Biochemist: The target is the ribosome-associated translation inhibitor RaiA from a Bacteroidota bacterium.

Its sequence is: MNIKIQAVHFTPSEALSDRITRKLNKHFGHYPYIKDALVFLKVQENEPELKQIMEIRLRVPRAEFFAKTKDVNFYVALDENINKLRRQLEKYKQKVYANP

The starting minibinder is: MSEKEKKEKEAAEEFYQDMIQLSLKITPDTNDKEAKSLKKQLKKIKKKYIGLLDKKRVLRLYRFLVRVIKVAAKQLRKREKAKKQ

This is the structural model for those sequences.
């Protein structure tokens, strides 16, 4: 699975980039119909709490799964986004199997 | 924009970049030794900017990241305790 990570106005750490790649491949990499993942990282610089925003888009045939989480920590946001994407994947699988 | 306003904006951006880069070192695997080291690094960032930027803003973000570090270390201890059961 092709994974692109884009961060706005900061350089993500190697540990964060590796964690995102490993988690996405673990949960979605074995589905041949998932073409690629685009990960967007942003930090709210004007917020007193330095909120961390992660968006993830997964491309599949005729659809796109989208998840966005705002949290104090990208690692927490990643786990929540994976849960959101897994729910969308289950809906997609039900449509494919229910209507051949 | 005045020269003073430019310098303040640049210092504020550098401050947030330093804090962002430190925050990225806070991971689910942050143990107590790492937490102590991160708090030490965080204190250095605070000292660097406390006289250059609004004091209340520097201290608020400093205290926020101290809490995030403490929570991360606590969550790791809980997970390791749960594995033994």
């Amino acid at each position: 699975m092709n994974i692109k990570i884009q961060a706005v106005h900061f350089t993500p750490s190697e540990a964060l980039s590796d964690r995102i790649t490993r988690k996405l491949n673990k949960h979605f990499g074995h589905y041949p119909y998932i073409k690629d993942a685009l990960v967007f990282l942003k930090v709210q610089e004007n917020e007193p709490e330095l909120k961390q925003i992660m968006e993830i888009r997964l491309r599949v045939p005729r659809a796109e799964f989208f998840a966005k989480t705002k949290d104090v920590n990208f690692y927490v946001a990643l786990d929540e986004n994976i849960n959101k994407l897994r729910r969308q994947l289950e809906k997609y699988k039900q449509k494919v199997y229910a209507n051949p | 924009m005045s020269e003073k306003e430019k310098k303040e904006k640049e210092a504020a951006e550098e401050f947030y970049q330093d804090m962002i880069q430190l925050s990225l070192k806070i991971t689910p695997d942050t143990n107590d030794k790492e937490a102590k080291s991160l708090k030490k690094q965080l204190k250095k960032i605070k000292k660097k900017y406390i006289g250059l930027l609004d004091k209340k803003r520097v201290l608020r973000l400093y205290r926020f990241l101290v809490r995030v570090i403490k929570v991360a270390a606590k969550q790791l201890r809980k997970r390791e305790k749960a594995k033994k059961q």

Structural biologist: Every structure and binding outcome here comes from prediction, and nothing is measured.

Biochemist: The first step is K83E, in the binder's third helix. What does reversing that charge do?

Structural biologist: K83 has no steady contact with the target, and the modelled interaction is essentially unchanged. The glutamate finds no partner either, which probably explains why the charge matters so little. Elsewhere, binder L24 loses its contact with target P12. The starting design remains the running best.

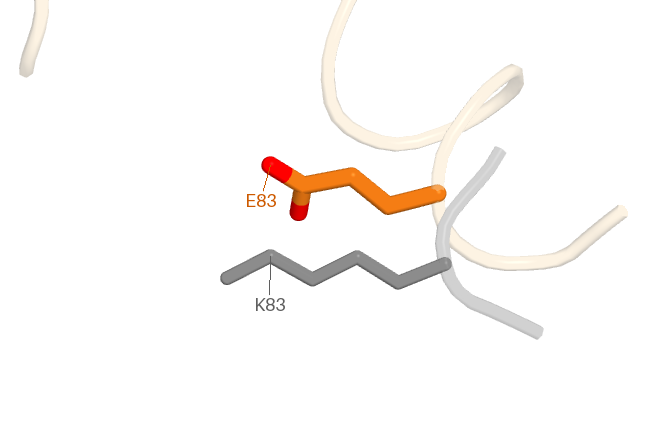
K83E has no target residue near enough to draw; these close-ups show the old side chain in gray, the new one in orange and any target residues in blue. In every panel, a dashed line is a polar contact in that particular model; the text counts only contacts that most of the models share.

Biochemist: What if K83E comes together with A72M, in the same helix?

Structural biologist: Neither old residue keeps a contact with the target. The pair comes out ahead in the prediction, and both edits enter the running best. Binder M72 just brushes target N73 and V76. Since K83E alone makes little difference, the methionine is the likely contributor, its long, flexible side chain reaching a surface that alanine cannot.

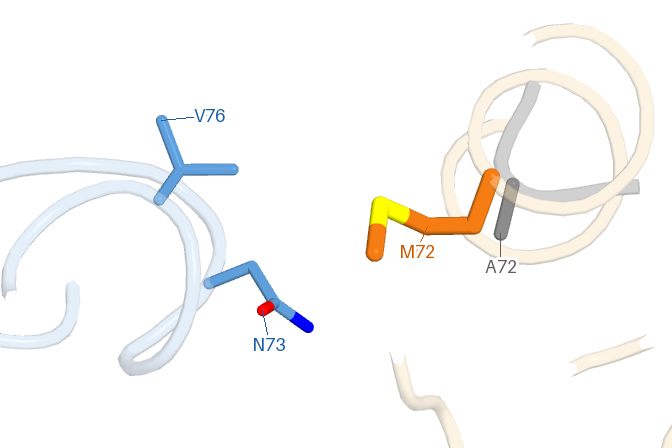
The binder edit A72M, with target N73 and V76.

Biochemist: Next is Y16F, in the binder's first helix. What is the tyrosine doing?

Structural biologist: It lies against target E45 and forms a hydrogen bond with that residue's backbone. With phenylalanine, the modelled interaction gets stronger, so the edit is kept. F16 gives up the hydrogen bond but stays against E45 and also meets target V43 and L50. My inference is that removing the hydroxyl lets the ring settle more comfortably against those nonpolar side chains.

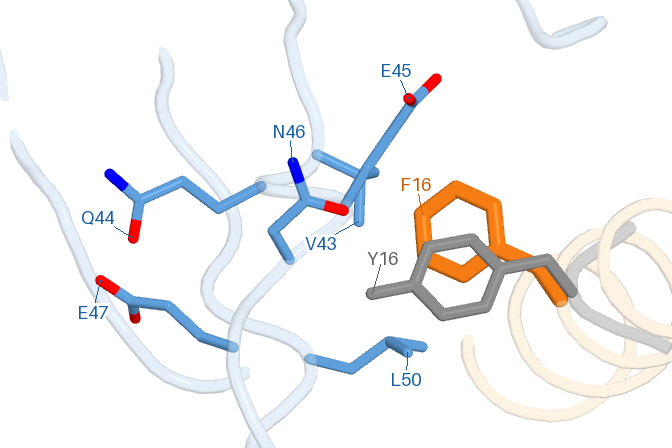
Y16F beside target V43, Q44, E45, N46, E47 and L50.

Biochemist: One turn along that helix, how does I20A fare?

Structural biologist: Binder I20 sits against a hydrophobic patch made of target F10, V43 and L50. Alanine is expected to hurt badly, and the edit is dropped. The binder no longer has a reliable placement, so there are no new contacts to describe. A lone methyl group probably leaves too much of the patch uncovered.

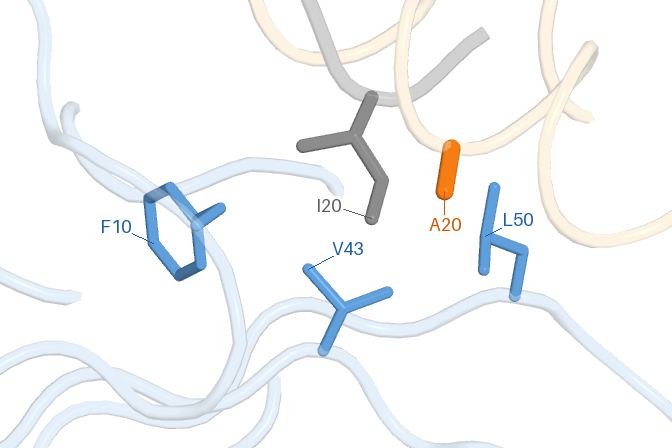
I20A, shown with target F10, V43 and L50.

Biochemist: And I20A combined with F64S, in the binder's third helix?

Structural biologist: I20 covers that same patch, while binder F64 rests on target E49, L50 and V72. This variant falls far behind the running best in the prediction. A20 retains only L50, S64 retains only V72, and the binder shifts. Its F16 trades target V43 and E45 for E49, and its Q17 loses a hydrogen bond to the backbone of target H9.

Binder S23 gains hydrogen bonds to the backbone of target V72 and, through its own backbone, to target N73, but these apparently do not compensate. I20A is already very costly alone, so the loss cannot be pinned on F64S.

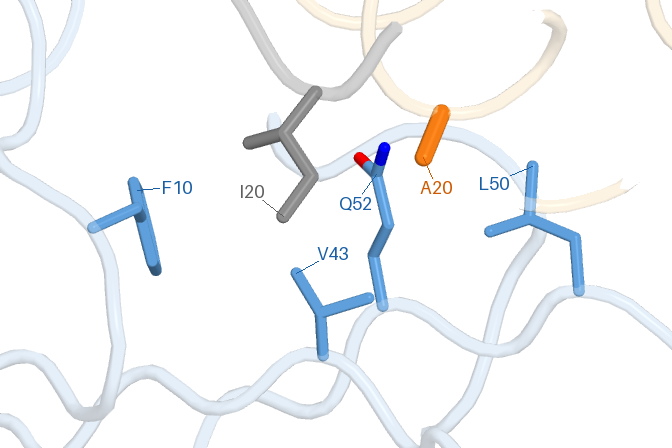
I20A from the paired edit, with target F10, V43, L50 and Q52.

Biochemist: The next step pairs S23A in the first helix with L59K in the third. What do those binder positions touch?

Structural biologist: S23 makes a hydrogen bond to target Q52, and L59 has no lasting target contact. Together the edits are computed to be highly unfavorable, and neither is kept. No dependable bound arrangement emerges. Losing the serine hydroxyl is a plausible cause, although replacing leucine with a charged residue could also disturb the binder itself. This step cannot separate the two.

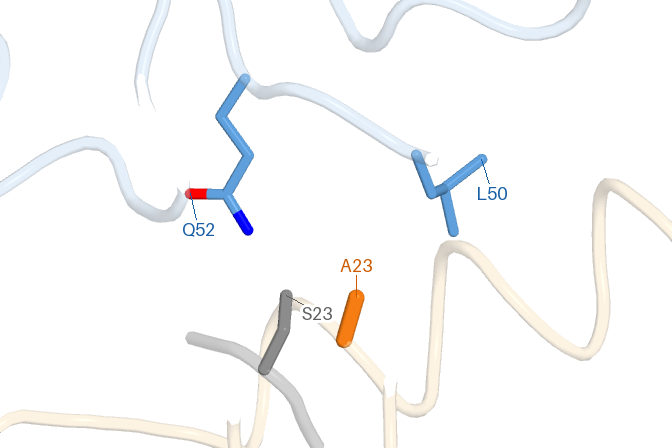
S23A near target L50 and Q52.

Biochemist: Back at binder position 20, what happens with I20V?

Structural biologist: The isoleucine contacts target F10, V43 and L50. Valine is expected to help, and it joins the running best. It touches the same residues with one carbon fewer, so the contacts alone don't explain the gain. Like isoleucine, valine branches right next to the backbone, and it may preserve that useful shape while fitting the patch more easily.

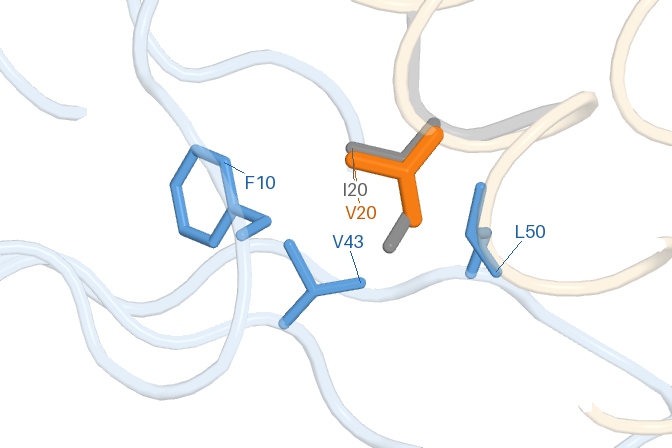
I20V against target F10, V43 and L50.

Biochemist: With valine in place, what does F64S do by itself?

Structural biologist: The binder's F64 ring lies across target E49, L50 and V72. Serine comes out about level in the prediction, so the running best keeps phenylalanine. S64 only grazes target P48 and E49. Losing that much packing with so little effect suggests that the ring contributes less than its contacts imply.

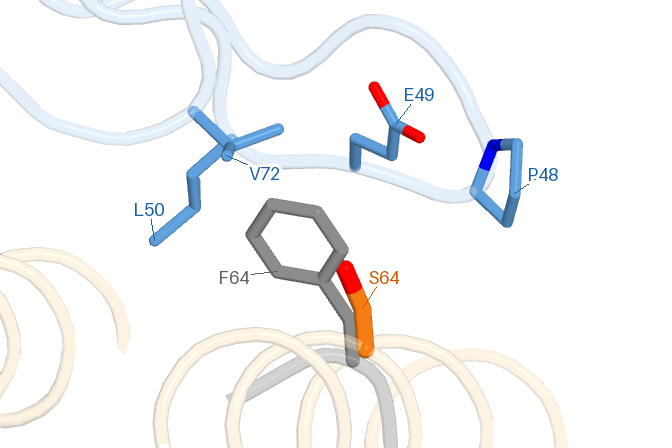
F64S with target P48, E49, L50 and V72.

Biochemist: And S23A on its own?

Structural biologist: That removes the binder hydroxyl that bonds to target Q52. The modelled interaction gets much weaker, and serine stays. A23 makes only glancing contact with target L50 and Q52. Alanine is close in size and generally suits a helix, so the missing hydrogen bond is the likeliest reason. This edit could also be enough to explain the earlier result with L59K.

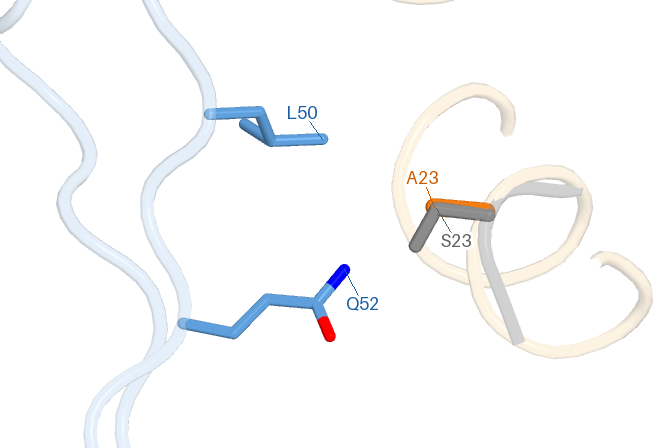
The single edit S23A, with target L50 and Q52.

Biochemist: Suppose S23A is accompanied by G51D, in the binder's second helix.

Structural biologist: S23 again starts with its bond to target Q52, while G51 has no steady partner on the target. The combination lands far behind in the prediction and is set aside. The binder's position becomes uncertain. The aspartate evidently does not rescue the loss of serine, but whether it does any harm of its own is unresolved.

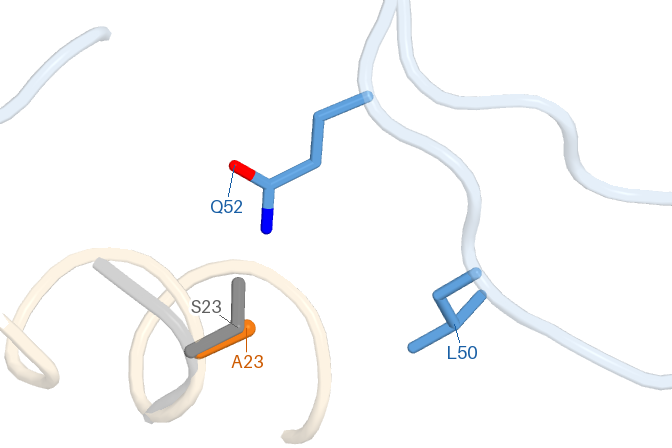
S23A from the pairing with G51D, beside target L50 and Q52.

Biochemist: What about P28T, in the loop after the binder's first helix?

Structural biologist: P28 rests against target Y75. Threonine is computed to be strongly unfavorable, so proline is retained. The prediction gives no trustworthy placement for this variant. Proline offers a compact ring that sits well on aromatic side chains, and it also restricts the backbone. Threonine may sacrifice both the packing and the loop's shape.

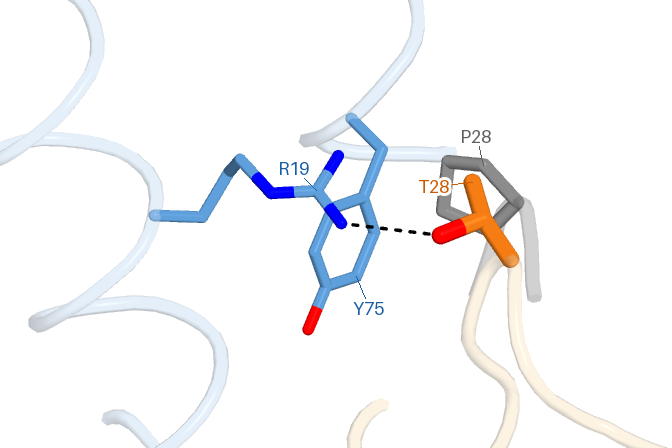
P28T with target R19 and Y75.

Biochemist: Then come M19Y and L24Y together, both in the binder's first helix. How do the tyrosines fare?

Structural biologist: M19 only skims target L50, whereas L24 nestles among target F10, P12, S13 and F74. The pair is expected to hurt a great deal, and the running best stands. There is no convincing bound structure to inspect. A larger ring with a polar tip might crowd the space that leucine occupies, but either edit could be responsible.

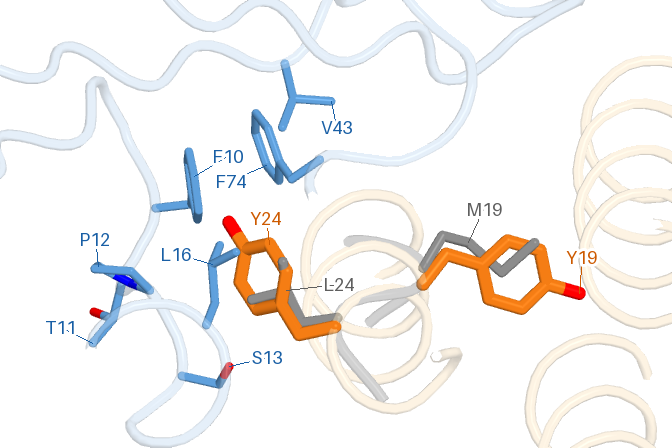
L24Y and M19Y laid onto the earlier design's pose, with target residues including F10, P12, S13, V43 and F74.

Biochemist: What does V20L do in the binder?

Structural biologist: V20 is seated on target F10, V43 and L50. With leucine, the modelled interaction becomes far weaker, so valine stays. The binder cannot be placed with confidence. Leucine has the same atoms as the original isoleucine, which this patch accommodates, but it branches farther from the backbone. Taken with the alanine result, that suggests the site needs both enough nonpolar bulk and a particular shape.

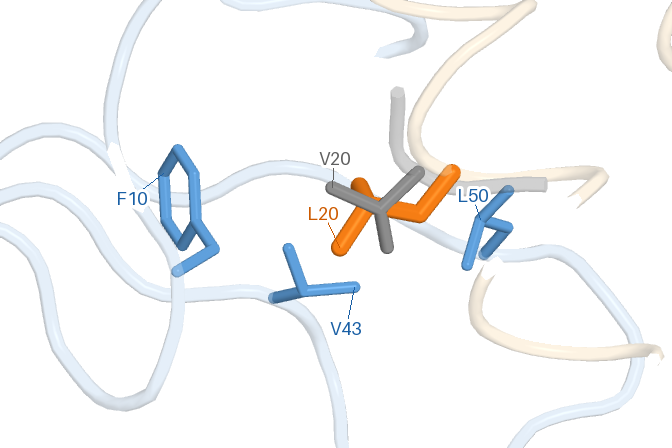
V20L alongside target F10, V43 and L50.

Biochemist: How about K4A, near the start of the binder's first helix?

Structural biologist: K4 makes no sustained contact with the target. The edit is computed to be roughly neutral and is not carried forward. Alanine makes no such contact either, consistent with a position outside the interface. Binder L61 loses its contact with target E49, at no apparent cost.

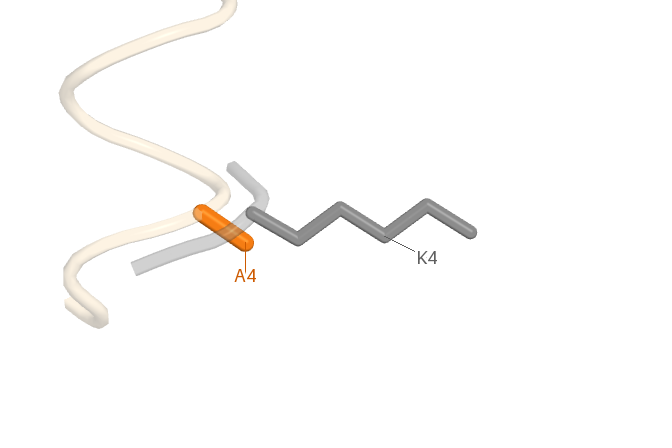
K4A, with no target residue close enough to be shown.

Biochemist: The next step combines T27S in the binder's loop with F64S. What changes?

Structural biologist: T27 leans on target Y75, and F64 on target E49, L50 and V72. The prediction is about even with the running best, which stays as it is. S27 still meets Y75, while S64 keeps only E49. Binder R57 now lies against target E45, both it and binder R60 form salt bridges to that glutamate, and binder F16 loses contact with it.

The new charge pairs might offset some lost packing. However, F64S is also neutral alone, so there may be little to offset.

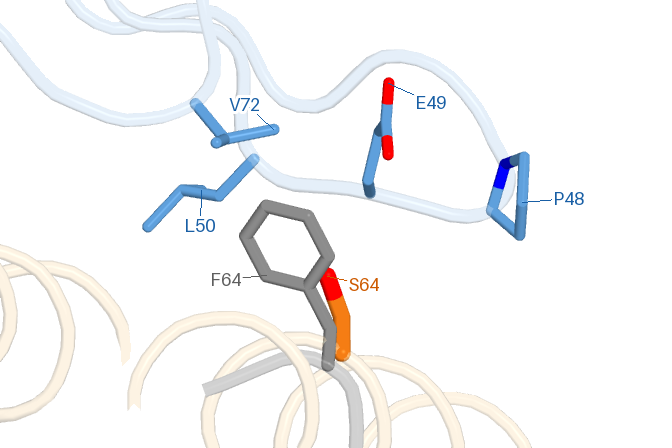
F64S from the pairing with T27S, with target P48, E49, L50 and V72.

Biochemist: What is the effect of A12S, in the binder's first helix?

Structural biologist: A12 has no regular contact with the target. The modelled interaction hardly changes, and the edit is not adopted. Serine also finds no steady target partner, so its added hydroxyl presumably has nothing to contribute there.

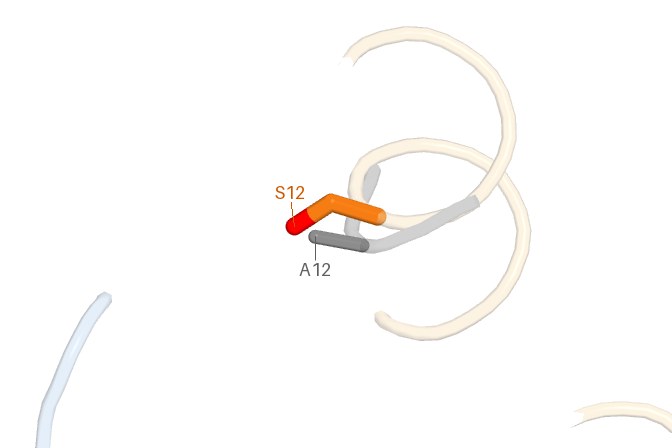
A12S, with no target residue within drawing distance.

Biochemist: And L24S, farther along that helix?

Structural biologist: Binder L24 fills the space by target F10, P12, S13 and F74. Serine comes out far behind in the prediction and is discarded. No well-defined complex is predicted. Here position 24 is changed alone, and the likely explanation is that a small polar side chain cannot replace leucine's packing against aromatic and proline rings.

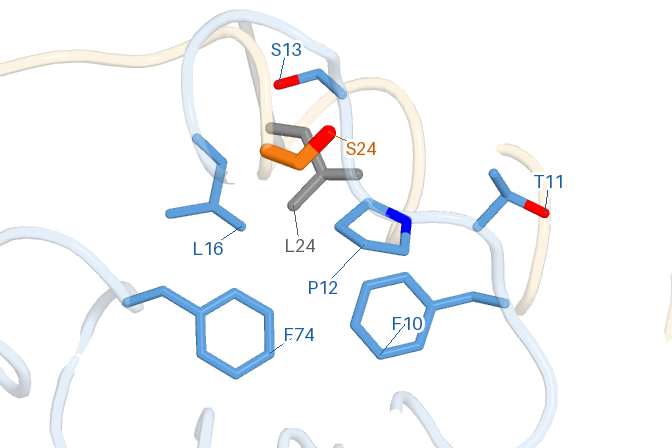
L24S among target F10, T11, P12, S13, L16 and F74.

Biochemist: What happens when F16Y restores the binder's tyrosine, together with I26V in the loop?

Structural biologist: F16 contacts target V43, E45 and L50, and the backbone of I26 makes a hydrogen bond to target N73. The pair is computed to be very unfavorable, and neither edit is taken up. Its placement is too uncertain to read contacts from. The earlier preference for phenylalanine suggests that tyrosine contributes, but designs with Y16 do adopt a bound pose in the first steps. Valine can make the same backbone bond as isoleucine, though it might alter the loop's shape. Their separate effects remain unclear.

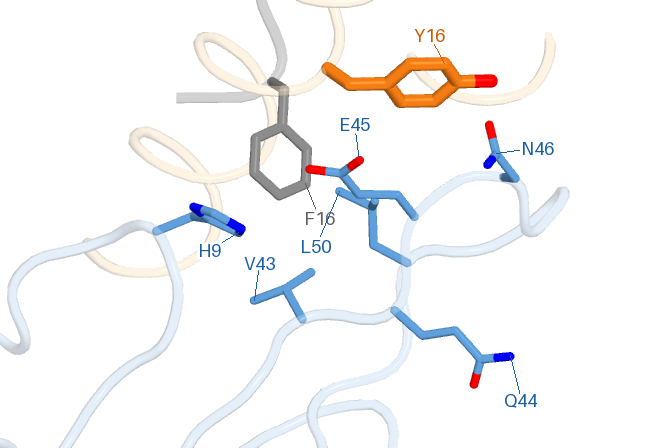
F16Y with target H9, V43, Q44, E45, N46 and L50.

Biochemist: How does P28L fare in that binder loop?

Structural biologist: The proline sits against target Y75. Leucine is expected to hurt severely, leaving the running best unchanged. Again, no reliable binding position emerges. Since polar threonine and nonpolar leucine both fall so far behind in the prediction, the important feature is probably proline's ring shape or its restraint of the backbone.

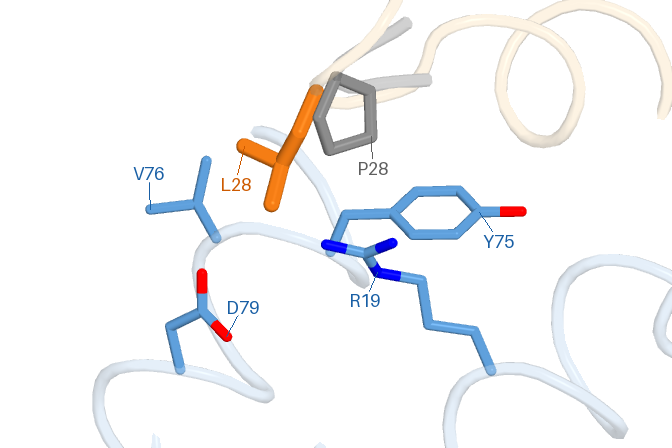
P28L near target R19, Y75, V76 and D79.

Biochemist: Which design is best overall?

Structural biologist: The one carrying Y16F, I20V, A72M and K83E. It comes out far ahead of the start in the prediction, with a confidently modelled interface.

Its sequence is: MSEKEKKEKEAAEEFFQDMVQLSLKITPDTNDKEAKSLKKQLKKIKKKYIGLLDKKRVLRLYRFLVRVIKVMAKQLRKREKAEKQ

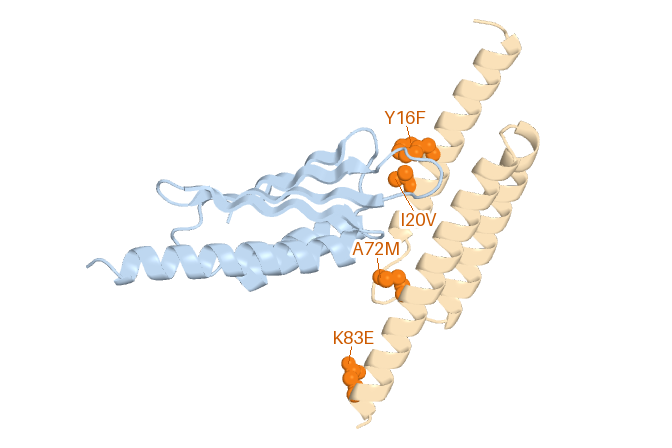
The whole final complex, with the target in pale blue, the binder in pale orange and the side chains that differ from the start as orange spheres.

Biochemist: So what does this target want from a binder?

Structural biologist: The predictions favor a first helix with closely fitted nonpolar side chains. That means phenylalanine at binder position 16 against target V43, E45 and L50, valine at 20 against target F10, V43 and L50, and leucine at 24 against target F10, P12, S13 and F74. They also favor serine at binder position 23, bonded to target Q52. Binder Q17 and Q21 bond to the backbones of target H9 and T11 respectively, though no edit tests them.

In the binder's loop, the preference is for proline at 28 against target Y75. The modelled complex also joins the backbone of binder I26 to target N73 and has a salt bridge from binder D29 to target R19. On the third helix, methionine at 72 is favored, reaching target N73 and V76. Binder position 64 tolerates serine, alone or with serine at 27, and the edits at 4, 12 and 83 make little predicted difference.

The predictions argue against alanine or leucine at binder position 20, alanine at 23, serine at 24, and threonine or leucine at 28. They also disfavor M19Y with L24Y, and F16Y with I26V. At the sensitive positions, they favor a specific shape or hydrogen bond, and even a chemically similar replacement can be costly.